# Variants of a minibinder against a putative pterin-4-alpha-carbinolamine dehydratase

The target is a putative pterin-4-alpha-carbinolamine dehydratase from Alphaproteobacteria.

Target sequence: MTNNNSVKLKNIEIKKLVSHLNGWTLDQEYKAIIKSFVFKDFEEAFSWMISISSIAEEMNHHPEWKNVYNKVDVLLSTHDVLGLTKKDFLLAKLMDKEFEK

Starting binder: SLEEEMLETIRALIRALVKMILGRRPPEFEGAIQQVRRDRLAEGRERIRAARDENEFFDVIVDIYVKAKRELQALARQ

Folding the sequences together gives this model.
């Protein structure tokens, strides 16, 4: 997993992958994808974060995120390659899937 | 290889699901958990052969995650 998922994606690959996501914004340098998740209340936001934390730990890939009440602002990137990898996009898809419940 | 990458990813996600849903699982569930793991890994192995690009690769993993989640949730209610 780590070696293949540590490979920096090329801009053409990133554009294609982002086009299959909903609500994620790609930054200008193609180094991060960003999304805000809004929940009913704090308990729902935190419960979702707990679920994502289990996934992130097992993937060994953790988001940069901030929670204020019912909102979680997420930034995904892979610092090791100064860009985006498959892990960023898989985690984004799992975040969306868990949000859908 | 892609197959090895997919299988290791599926294992990791199933470990995450077990923690989320079953937490401190009773020993009598261990066999059922292992069966879910075997079934979902077998599905992953079969479906990698048809995956044509990165998005199909991710779609397989997410579908398997959803199936495993359903199976483990059903087990937790027993």
């Amino acid at each position: 997993m780590t070696n293949n998922n540590s490979v920096k994606l090329k801009n053409i690959e990133i554009k294609k992958l982002v086009s299959h996501l909903n609500g994620w914004t790609l930054d200008q340098e193609y180094k991060a994808i960003i999304k805000s998740f809004v929940f009913k209340d704090f308990e729902e936001a935190f419960s979702w974060m707990i679920s994502i934390s289990s996934i992130a730990e097992e993937m060994n890939h953790h988001p940069e995120w901030k929670n204020v009440y019912n909102k979680v602002d997420v930034l995904l990137s892979t610092h090791d390659v100064l860009g985006l990898t498959k892990k960023d996009f898989l985690l984004a898809k799992l975040m969306d899937k868990e949000f859908e419940k | 290889s892609l197959e090895e990458e997919m299988l290791e990813t599926i294992r990791a996600l199933i470990r995450a699901l077990v923690k989320m849903i079953l937490g401190r699982r009773p020993p009598e569930f261990e066999g059922a958990i292992q069966q879910v793991r075997r079934d979902r890994l077998a599905e992953g192995r079969e479906r990698i052969r048809a995956a044509r690009d990165e998005n199909e690769f991710f779609d397989v993993i997410v579908d398997i995650y959803v199936k495993a989640k359903r199976e483990l949730q059903a087990l937790a209610r027993q």

All structures and binding outcomes here are computed predictions, not measurements.

## E54A

Think of E54A as neutral for predicted binding relative to the starting design, our first reference. In binder helix 3, E54 lies against target K86 and forms a salt bridge with it. Alanine gives up both interactions and only grazes target L17. The ion pair apparently adds little, as is common when charged groups can interact with water instead. The reference keeps E54.

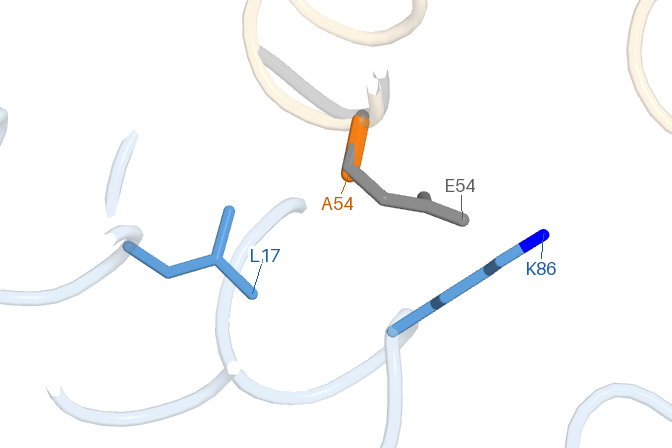
E54A beside target L17 and K86, with the old side chain gray, the new one orange and target residues blue. Each close-up shows one of several predicted models, with close polar atoms joined by dashes; some don't hold up in repeat predictions, and the text doesn't count them.

## A16R/Y65M

Here A16R/Y65M is examined, and predicted binding is greatly diminished. Binder A16, in helix 1, fits against target S54, I55 and E58. Arginine adds a salt bridge to E58 but loses I55. In helix 3, binder Y65 covers target I55, L94 and E98 and hydrogen-bonds to E98, whereas methionine only brushes L94. Binder L13 also leaves target M59 and L94 for E58.

Crowding at position 16 and loss of the aromatic ring could each disturb this largely hydrophobic patch, so the blame cannot be assigned. Neither change is kept.

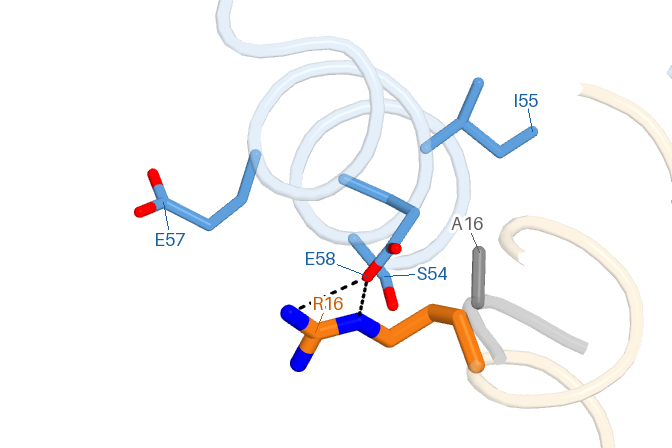
A16R with target S54, I55, E57 and E58.

## M20L/N55W

Computed affinity following M20L/N55W turns out about the same. In binder helix 1, leucine retains methionine's contacts with target S51 and S54 and trades I55 for I50. In helix 3, tryptophan loses asparagine's hydrogen bond to target H20 but spreads across K16, L17 and H20. Binder D59 also gains a salt bridge to target K93. Gains and losses may cancel, and the reference stays as it is.

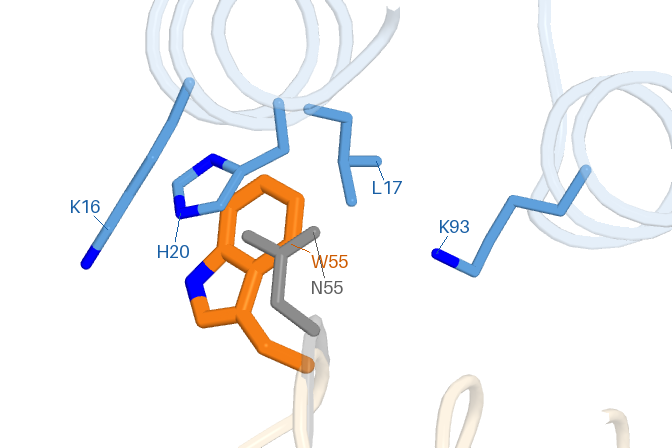
N55W with target K16, L17, H20 and K93.

## S1T

With S1T, affinity is expected to stay put. The binder's first residue lies outside the helices and only skims target N4, and threonine makes no lasting contact. An extra methyl group at this chain end seems to have nothing to work against, so S1 stays.

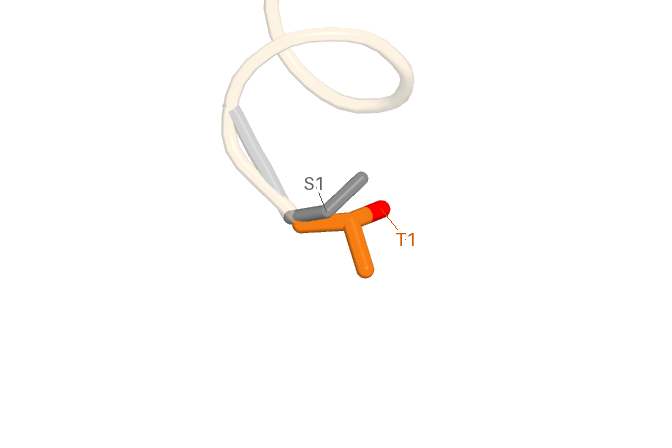
S1T, with no target residue near enough to show.

## L2A

With L2A, modelled binding holds steady. Near the start of binder helix 1, leucine has a glancing contact with target K86, and alanine an equally faint one with target M1. Binder E5 stops resting on target N4. Shortening a leucine probably costs little when so little of it meets the target. The change is set aside.

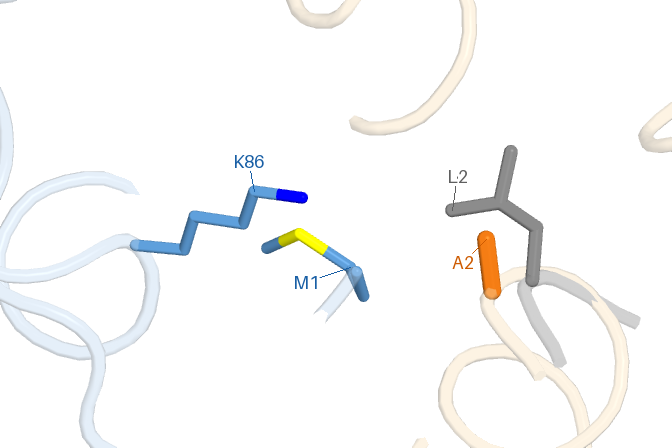
L2A with target M1 and K86.

## E8D

E8D is predicted to leave the binder about as potent as the reference. This change in helix 1 keeps the negative charge and removes a methylene group, and neither side chain engages the target consistently. Binder V62 loses its contact with target K93 at no evident cost. E8 remains.

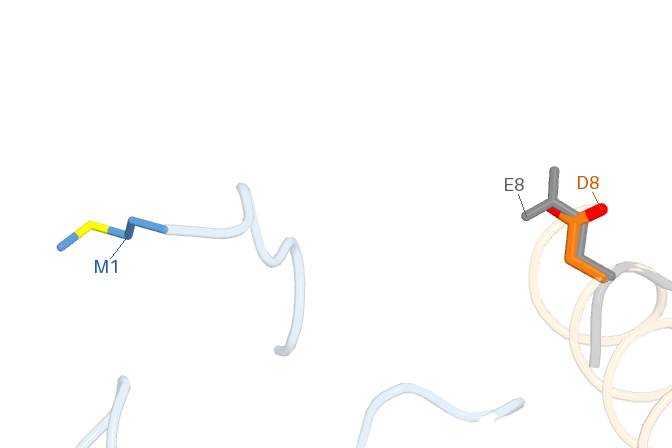
E8D near target M1.

## L13P

Think of L13P as a neutral change for predicted binding. Binder L13, in helix 1, sits on target M59 and L94. Proline keeps only L94, but binder A12 picks up M59, and binder R15 gains a hydrogen bond to the backbone of target E58. These neighbours may compensate. Proline lacks a backbone NH and usually strains a helix, so treat this tolerance cautiously. The reference keeps leucine.

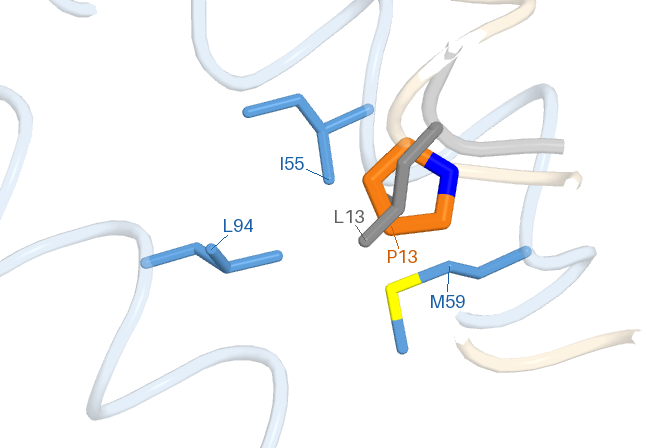
L13P with target I55, M59 and L94.

## A74E

Here the change is A74E, and computed binding is essentially unaffected. Position 74 lies late in binder helix 3, where neither alanine nor glutamate holds a contact with the target. The new charge has no partner across the interface and is not carried forward.

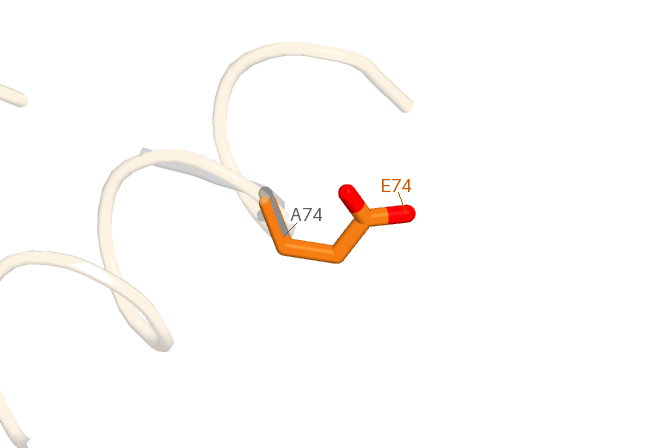
A74E, with no target residue within drawing range.

## F57K

Predicted affinity following F57K turns out higher. Neither phenylalanine nor lysine at this helix 3 position makes a stable target contact, but the binder residues around it change partners. N55 gains a hydrogen bond to target K93, D59 forms a salt bridge with the same lysine, and V62 reaches target L94. Meanwhile, binder E54 stops lying against target K86, though their salt bridge survives, and binder F58 loses target L90.

The effect appears indirect, perhaps a shift in how helix 3 sits, and the contacts do not reveal how lysine causes it. F57K becomes the reference.

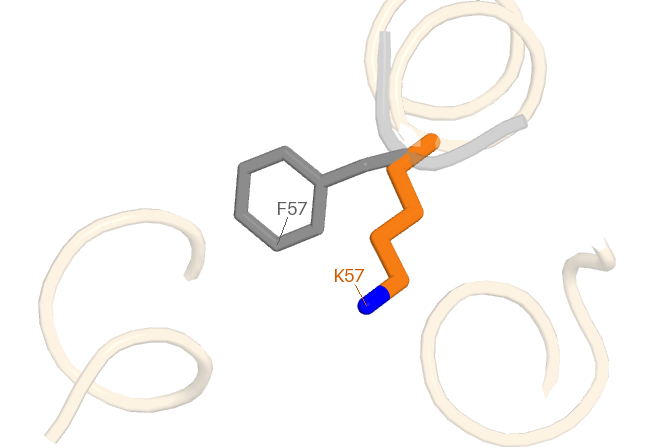
F57K, with no target residue close enough to appear.

## D59S

In the event of D59S, affinity is expected to decrease. Binder D59, in helix 3, forms the newly acquired salt bridge with target K93. Serine is shorter and uncharged, and it hardly reaches that lysine. Because this is a single change, it suggests that this ion pair contributes to predicted binding. The reference keeps D59.

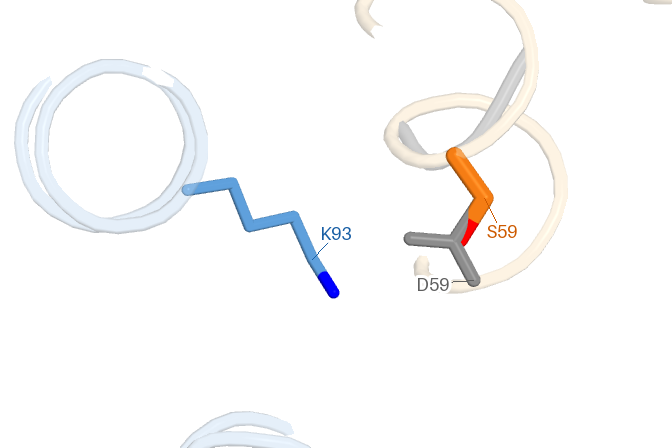
D59S with target K93.

## L13R/N55L

With L13R/N55L, predicted binding weakens sharply. In the reference, L13 in binder helix 1 nestles among target I55, M59 and L94, while N55 in helix 3 hydrogen-bonds to target H20 and K93. The variant cannot be placed reliably on the target, so its contacts are unknown.

Arginine would bring a charge into a hydrophobic patch, and a leucine side chain cannot make asparagine's hydrogen bonds. Yet both positions tolerate other replacements, proline at 13 and tryptophan at 55, so neither original residue looks indispensable. Either new residue, or the combination, could be responsible. Both are dropped.

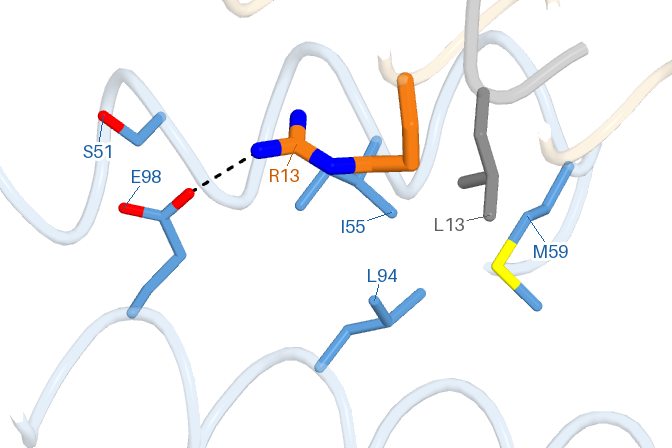
L13R with target S51, I55, M59, L94 and E98.

## E54L

E54L is predicted to make the binder more potent than the reference. This helix 3 position gives up its salt bridge to target K86, and leucine instead settles against target L17 and K86. Binder E5 takes over the pairing with K86, and binder F58 regains target L90.

Recall that E54A also removes the charge, with no predicted effect. Although the backgrounds differ, the two variants suggest that the charge is dispensable and that the gain needs a nonpolar side chain long enough to reach L17 and the lysine's hydrocarbon stem. The reference is now E54L/F57K.

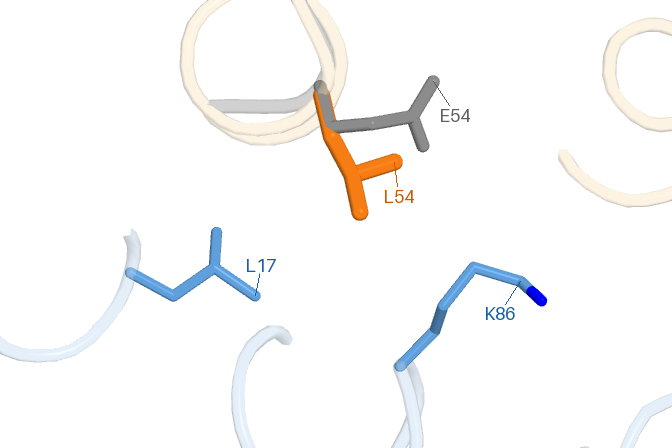
E54L with target L17 and K86.

## R52G

Think of R52G as making no real difference to modelled binding. Position 52 is in the binder loop before helix 3, and neither residue has a persistent target contact. Loops often accommodate glycine's flexibility, which may explain the tolerance. R52 is retained.

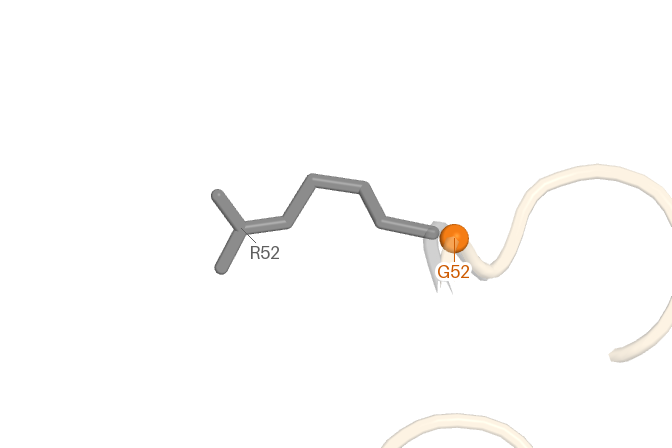
R52G, with no target residue near enough to draw.

## F58I

Here F58I is examined, and predicted binding is about unchanged. From binder helix 3, phenylalanine spans target L17, K86, F89, L90 and K93. The smaller isoleucine keeps L90 and K93, while binder N55 comes into contact with L17. The ring's broad reach seems unnecessary, possibly because binder L54 already covers target L17 and K86. The change is not adopted.

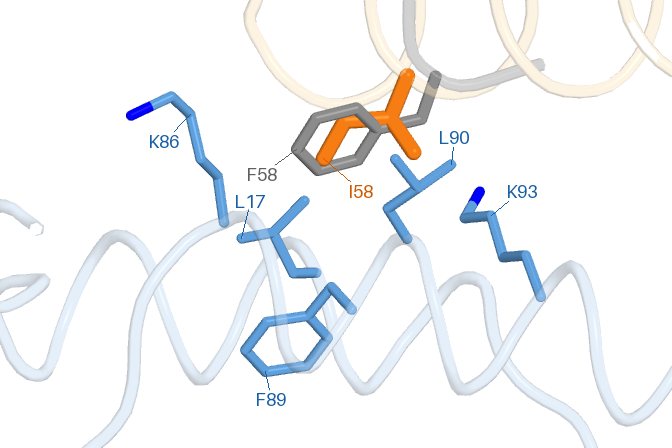
F58I with target L17, K86, F89, L90 and K93.

## M20R

Computed affinity following M20R turns out much the same. In binder helix 1, methionine rests on target S51 and S54. Arginine keeps S51, hydrogen-bonds to its backbone and forms a salt bridge with target E98. However, the S54 contact goes, as does the bridge from binder E5 to target K86. The new polar interactions may only repay these losses and the cost of shedding water. M20 stays.

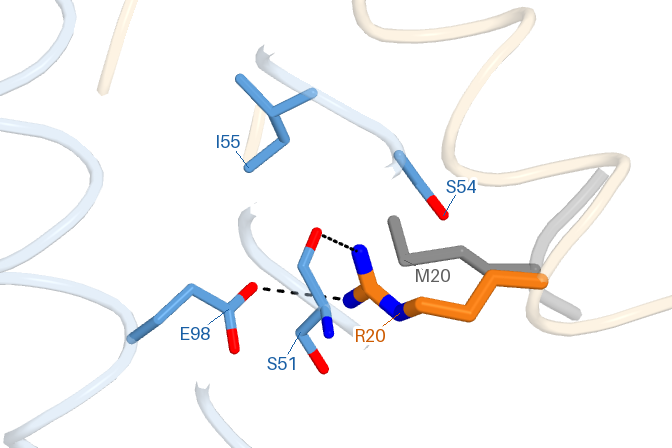
M20R with target S51, S54, I55 and E98.

## P26A/F58L

With P26A/F58L, affinity is expected to increase. Position 26, in binder helix 2, has no sustained target contact before or after. At position 58 in helix 3, leucine keeps target F89 and K93 and releases L17, K86 and L90. Elsewhere, binder D53 forms a salt bridge with target K16, binder N55 meets target L17, and binder E5 meets target N5.

Unlike isoleucine, leucine retains F89, and it generally suits a helix better. Alanine might also help by altering helix 2. Neither change is tested alone, so the credit belongs to the pair, and both join the reference.

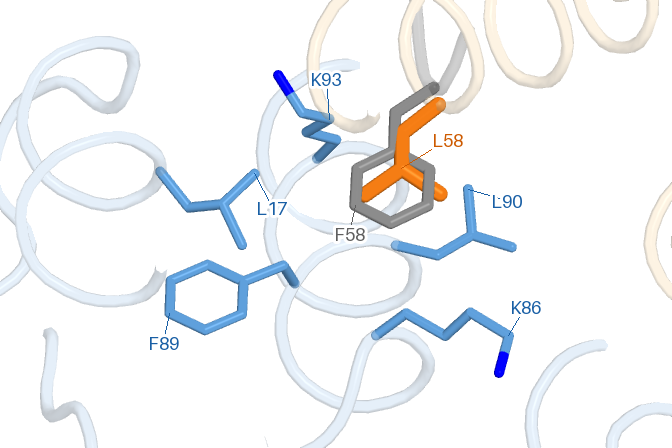
F58L with target L17, K86, F89, L90 and K93.

## I61L

With I61L, predicted binding holds steady. Both isomers lie against target L90 from binder helix 3, and binder E5 shifts from target N5 to N4. The site seems indifferent to where this hydrophobic side chain branches. The reference keeps I61.

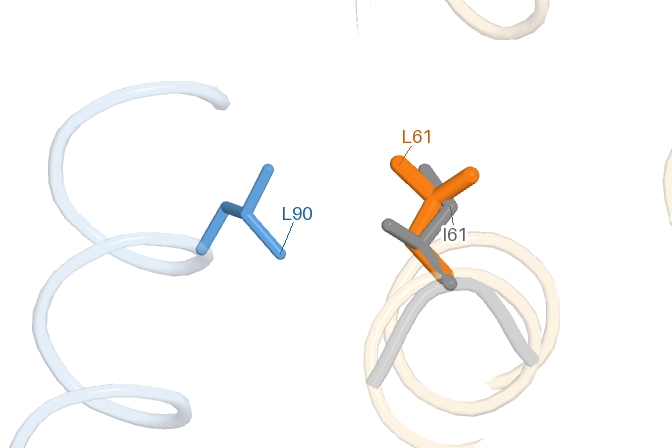
I61L with target L90.

## P26A/E54L/F57K/F58L

The best design overall carries P26A/E54L/F57K/F58L. It is predicted to bind far better than the starting design, and its interface is modelled with confidence.

Final binder: SLEEEMLETIRALIRALVKMILGRRAPEFEGAIQQVRRDRLAEGRERIRAARDLNEKLDVIVDIYVKAKRELQALARQ

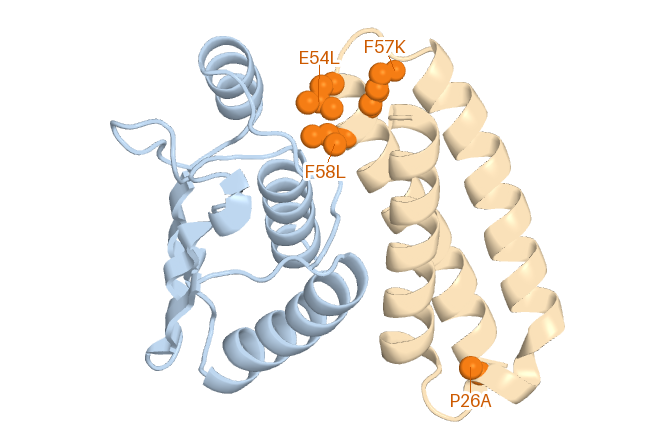
The final complex, with the target pale blue, the binder pale orange and side chains that differ from the start as orange spheres.

## What this target wants from a binder

The predictions favor an interface carried by binder helices 1 and 3. On helix 1, they favor keeping nonpolar L13 against target M59 and L94, and small A16 against target S54, I55 and E58. Binder R15 and K19 supply positive charge beside E58, though neither is varied. Position 20 is more permissive.

On helix 3, the predictions favor leucine at 54, against target L17 and K86, and an acidic residue at 59, paired with target K93. Lysine is preferred to phenylalanine at 57, apparently indirectly. Binder positions 58 and 61 accept different hydrophobic shapes, with L58 favored in combination with A26. In the best model, binder N55 hydrogen-bonds to target H20 and K93, binder V62 and Y65 cover target L94, and Y65 hydrogen-bonds to target E98.

The predictions argue against D59S and, more strongly, against A16R/Y65M and L13R/N55L, both of which include an arginine at a position facing the hydrophobic patch around target I55. They also give no automatic reward for a salt bridge, whose value seems to depend on its location and on the packing it replaces.